User: The target is 1,4-dihydroxy-2-naphthoyl-CoA hydrolase from Synechocystis. Where does this antibody Fv sit on it?

Target: MGTFTYERQVYLADTDGAGVVYFNQFLQMCHEAYESWLSSEHLSLQNIISVGDFALPLVHASIDFFAPAHCGDRLLVNLTITQASAHRFCCDYEISQAESAQLLARAQTHHVCIALPERKKAPLPQPWQTAICDLDHP

Starting Fv: VH: QVQLVQSGAEVKKPGSSVKVSCKASGYTFTNSNLHWVRQAPGQGLEWIGVIILALDTAAYNQKFKGRATITADKSTSTAYMELSSLRSEDTAVYYCARTYEYSPDPGDARTVWGQGTLVTVSS VL: QIQLTQSPSSLSASVGDRVTITCSASSSVFYIYWYQQKPGKAPKAWIYKTNKLESGVPSRFSGSGSGTDYTLTISSLQPEDFATYYCQQGLPVNVTFGGGTKVEIK

Advisor: The site spans several strands, neighboring loops and helices, and both ends of the target chain. All structures and binding effects discussed here are computed predictions rather than measurements. HC and LC mark the binder's heavy and light chains, and numbering is sequential along each chain.

The third HC loop runs along target Met1 to Thr5, while the first LC loop lies against target Asp92, Glu94 and Arg106. Each mutant is compared with the parent, meaning the best design up to that point.

User: What does HC A54R do?

Advisor: It is predicted to stabilize the complex, and this mutant becomes the parent. HC Ala54, in the second HC loop, has no lasting contact with the target. Arginine rests against target Phe4 and hydrogen-bonds to the backbone of Thr5, so its length and hydrogen-bond donors probably let it use a strand that alanine cannot reach. That appears to outweigh losses elsewhere: LC Tyr33 and Tyr48 leave target Met1, and LC Lys49 loses its salt bridge to target Asp136.

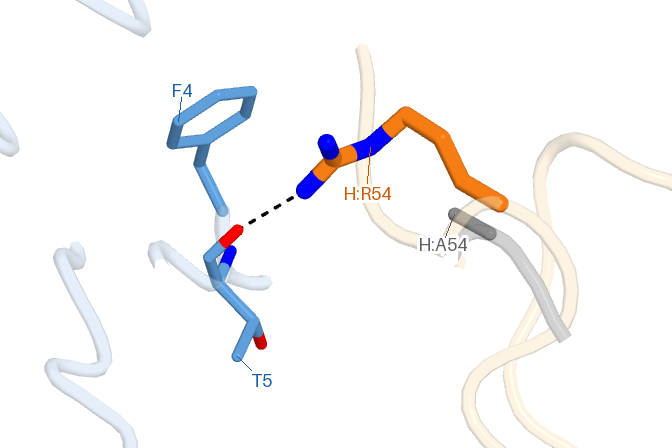
HC A54R beside target Phe4 and Thr5, with the old side chain gray, the new one orange and target residues blue. Throughout, dashed lines are the polar contacts of just the one model drawn; the description keeps to bonds found in a majority of the models.

User: What about an acid there, HC R54D?

Advisor: That is predicted to destabilize the complex greatly, so HC Arg54 stays. The mutant cannot be placed reliably on the target, leaving its contacts unknown. Aspartate is probably too short to cover target Phe4, and its charged side chain cannot donate a hydrogen bond to the backbone of Thr5.

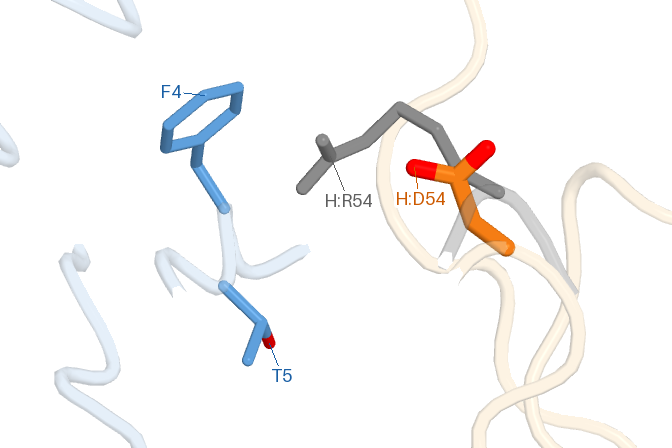
HC R54D with target Phe4 and Thr5.

User: How does HC A109R fare?

Advisor: The change is predicted to stabilize the complex and is carried forward. Alanine at this position in the third HC loop has no steady partner. Arginine lies against target Asp134, forming a salt bridge with it and a hydrogen bond to its backbone, while its own backbone pairs with target Met1. Nearby, HC Glu101 and Tyr102 gain hydrogen bonds to target Thr3 and Glu41, respectively. A positive charge that reaches the target's acid is a plausible source of the gain.

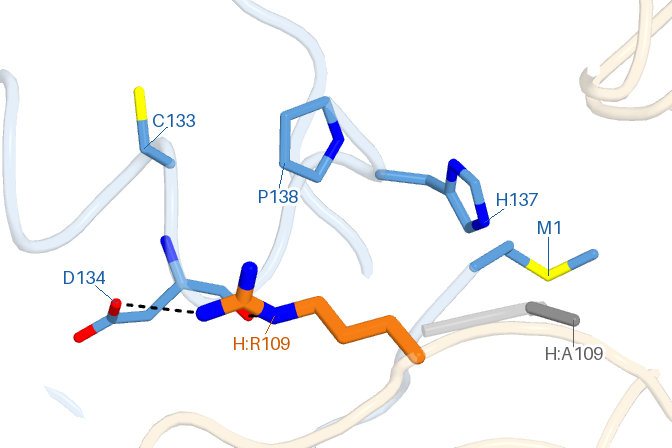
HC A109R with target Met1, Cys133, Asp134, His137 and Pro138, the old binder overlaid on the new pose.

User: And next door, HC R110S?

Advisor: Predicted stability is about the same, and the parent is kept. In the starting design HC Arg110 touches both ends of the target chain, but in the current parent it has no persistent contact, and serine makes none either. There seems to be little left to lose here.

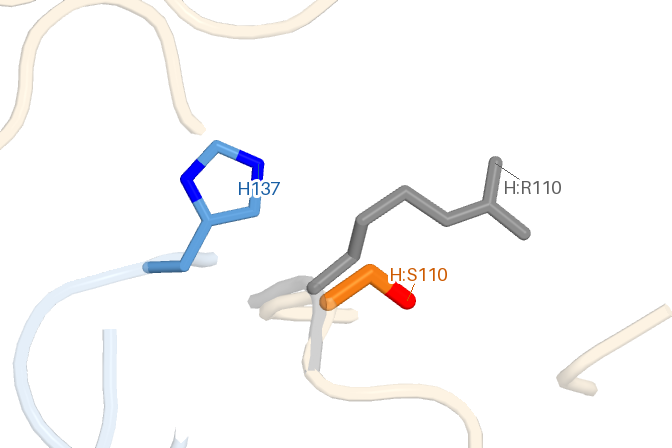
HC R110S with target His137.

User: What happens with HC L55Q, HC R109W and LC F30N together?

Advisor: Together they are predicted to destabilize the complex severely, and none is kept. In the parent, HC Leu55 rests on target Thr5, HC Arg109 pairs with target Asp134, and LC Phe30 covers target Asp92, Glu94 and Arg106 through Gln108. The mutant has no trustworthy pose. Losing a positive charge and two nonpolar surfaces could each hurt, but their effects cannot be separated.

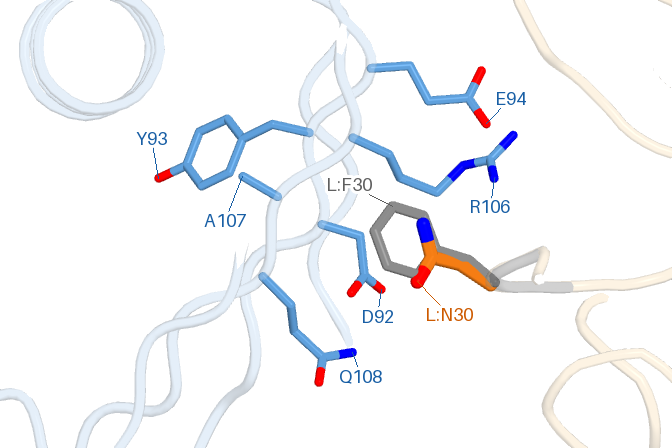
LC F30N overlaid on the parent's pose, with target Asp92 to Glu94 and Arg106 to Gln108.

User: Does LC N94S make a difference?

Advisor: It is predicted to be roughly neutral, so asparagine stays. LC Asn94, in the third LC loop, hydrogen-bonds to target Ser96 and leans on Leu103. Serine keeps the first bond and trades the packing for hydrogen bonds to the backbone of target Ala101 and Leu103. Either small polar side chain seems to suit this spot.

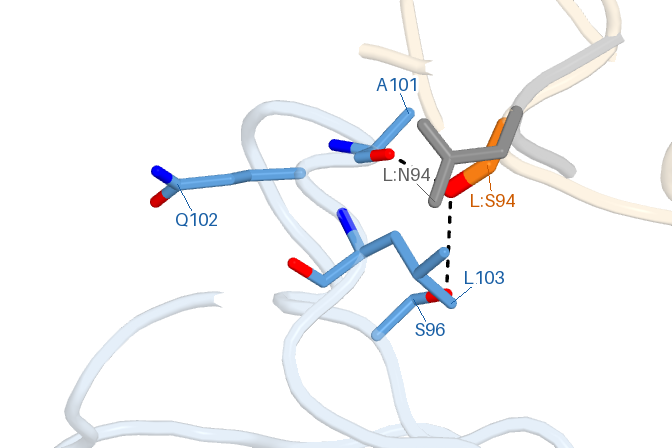
LC N94S with target Ser96, Ala101, Gln102 and Leu103.

User: What about LC E54G?

Advisor: The complex is predicted to be about as stable as before, and the parent stands. Neither glutamate nor glycine at this position in the second LC loop holds on to the target, which probably explains why removing the charge matters so little.

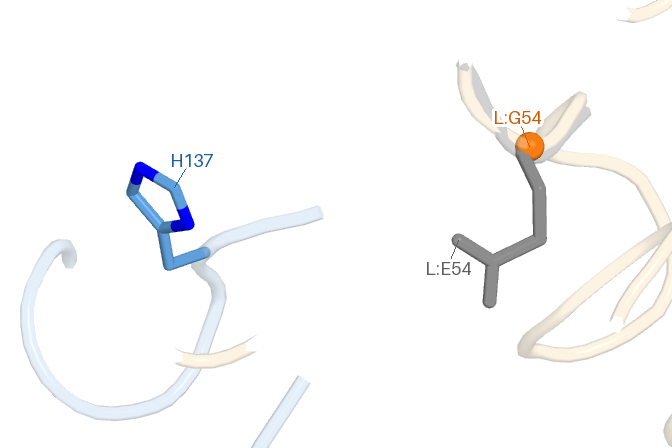
LC E54G with target His137.

User: What does a larger side chain do in LC V29W?

Advisor: It leaves predicted stability essentially unchanged and is not adopted. LC Val29, in the first LC loop, only grazes target Arg106, whereas tryptophan spreads over target Phe66, Glu94, Leu103 and Arg106. However, two salt bridges disappear, from HC Arg109 to target Asp134 and from LC Lys52 to target Asp136. The local gain and the distant losses may cancel.

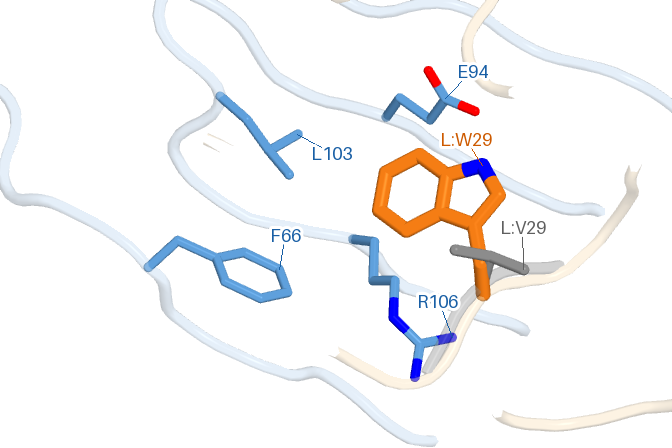
LC V29W with target Phe66, Glu94, Leu103 and Arg106.

User: And tryptophan one position along, LC F30W?

Advisor: Again the prediction is level with the parent, which keeps LC Phe30. Tryptophan covers the same target patch as phenylalanine and adds a hydrogen bond to the backbone of target Tyr93, but the same two salt bridges are lost. This strand surface appears to accept either aromatic ring.

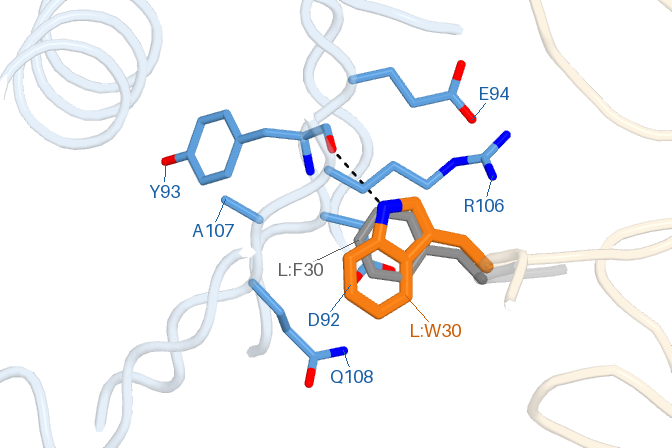
LC F30W with target Asp92 to Glu94 and Arg106 to Gln108.

User: How about HC G107S?

Advisor: No real shift in stability is predicted, so glycine remains. Neither residue engages the target from this part of the third HC loop. Elsewhere HC Gln62 gains contact with target Ser100 while HC Tyr102 loses contact with target Ser40, apparently to little net effect.

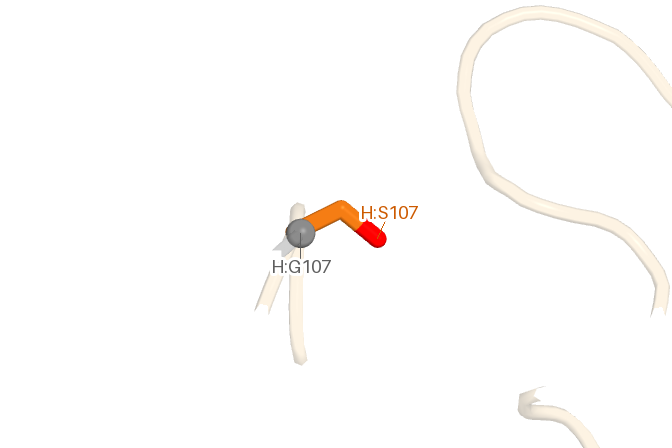
HC G107S, with no target residue close enough to draw.

User: What does HC L34M do?

Advisor: It is predicted neither to stabilize nor to destabilize the complex appreciably, and is left out. One nonpolar side chain replaces another in the first HC loop, and neither makes a lasting target contact. A salt bridge from HC Lys65 to target Glu99 disappears without evident cost.

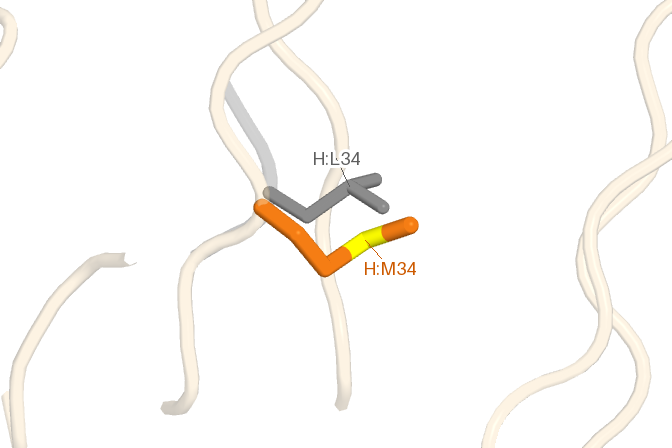
HC L34M, with no target residue near enough to show.

User: What about combining HC L55K, HC R109K and LC Y48W?

Advisor: This mutant is predicted to destabilize the complex sharply, so the parent is retained. The changes alter HC Leu55 against target Thr5, HC Arg109 against target Asp134, and the framework residue LC Tyr48 against target Met1. No dependable pose shows what replaces those contacts. Lysine keeps arginine's charge but lacks its flat, multi-donor end, which might matter, though either of the other changes could be responsible.

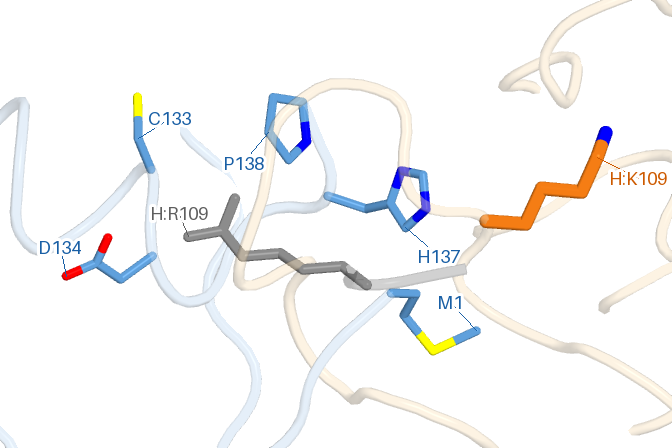
HC R109K overlaid on the parent's pose, with target Met1, Cys133, Asp134, His137 and Pro138.

User: And HC Y102R, HC P104R and LC Y31N together?

Advisor: The combination is predicted to stabilize the complex and becomes the parent. Like the tyrosine, HC Arg102 pairs its backbone with target Thr3 and lies against Phe4, Glu41, Asp134 and Leu135. It adds salt bridges to target Glu41 and Asp134 and a hydrogen bond to the backbone of Ser40. HC Arg104 hydrogen-bonds to target His42, where proline has no steady partner.

Meanwhile, LC Asn31 gives up tyrosine's hydrogen bonds to target Thr82 and Asp92 and only brushes the latter. The new charge pairing is an attractive explanation, but no mutant isolates any of these three changes.

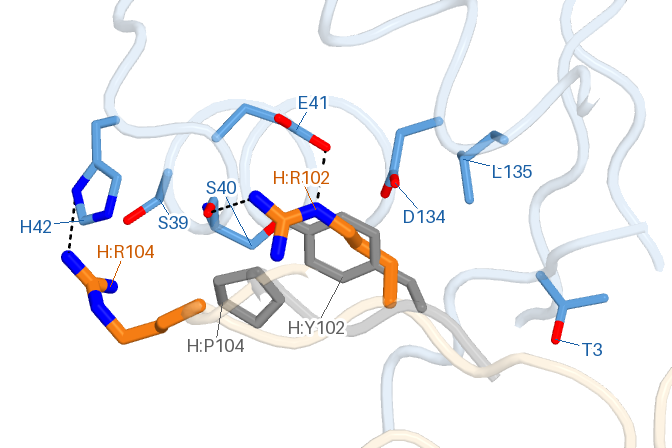
HC Y102R and HC P104R with target Thr3, Ser39 to His42, Asp134 and Leu135.

User: What about HC S103D, between those arginines?

Advisor: It is predicted to destabilize the complex, so serine stays. HC Ser103 only skims target Ser40, and aspartate similarly skims target Asp134. Elsewhere, HC Asn33 and Tyr100 lose hydrogen bonds to target Thr3, and HC Tyr100 loses another to target Asp134, although HC Arg109 gains one to the backbone of target Cys133. Repulsion between the two acids may nudge the loop out of position.

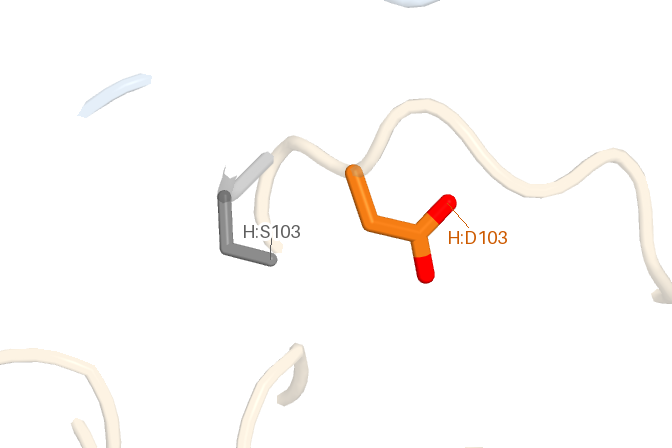
HC S103D, the old binder overlaid on the new pose, with no target residue close enough to draw.

User: Which design is best overall?

Advisor: The one carrying HC A54R, HC Y102R, HC P104R, HC A109R and LC Y31N. Its complex is predicted to be far more stable than the starting one, and its interface is modelled with confidence.

Final Fv: VH: QVQLVQSGAEVKKPGSSVKVSCKASGYTFTNSNLHWVRQAPGQGLEWIGVIILRLDTAAYNQKFKGRATITADKSTSTAYMELSSLRSEDTAVYYCARTYERSRDPGDRRTVWGQGTLVTVSS VL: QIQLTQSPSSLSASVGDRVTITCSASSSVFNIYWYQQKPGKAPKAWIYKTNKLESGVPSRFSGSGSGTDYTLTISSLQPEDFATYYCQQGLPVNVTFGGGTKVEIK

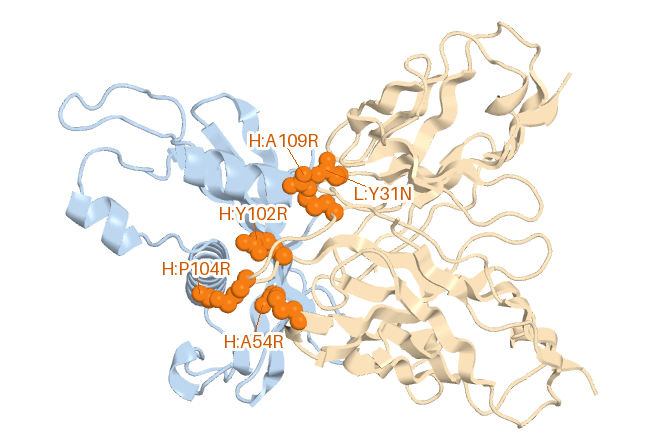
The whole final complex, with the target pale blue, the binder pale orange and side chains that differ from the start as orange spheres.

User: So what does this target want from a binder?

Advisor: The predictions favor a third HC loop that pairs its backbone with target Thr3 and offers positive charge to target Glu41 and Asp134. Arginine is favored at HC 109 on its own evidence, and at HC 102 and 104 as part of a group. Along target Phe4 and Thr5, they favor a long hydrogen-bond donor, HC Arg54, alongside HC Leu55 and Glu101. An aromatic ring suits LC 30 and a small polar side chain suits LC 94, while extra bulk at LC 29 or 30 brings no predicted gain.

They disfavor aspartate at HC 54 or 103. They also argue for caution in replacing HC Leu55 and Arg109 together, since both mutants that do so are predicted to destabilize the complex greatly, though each also carries an LC change.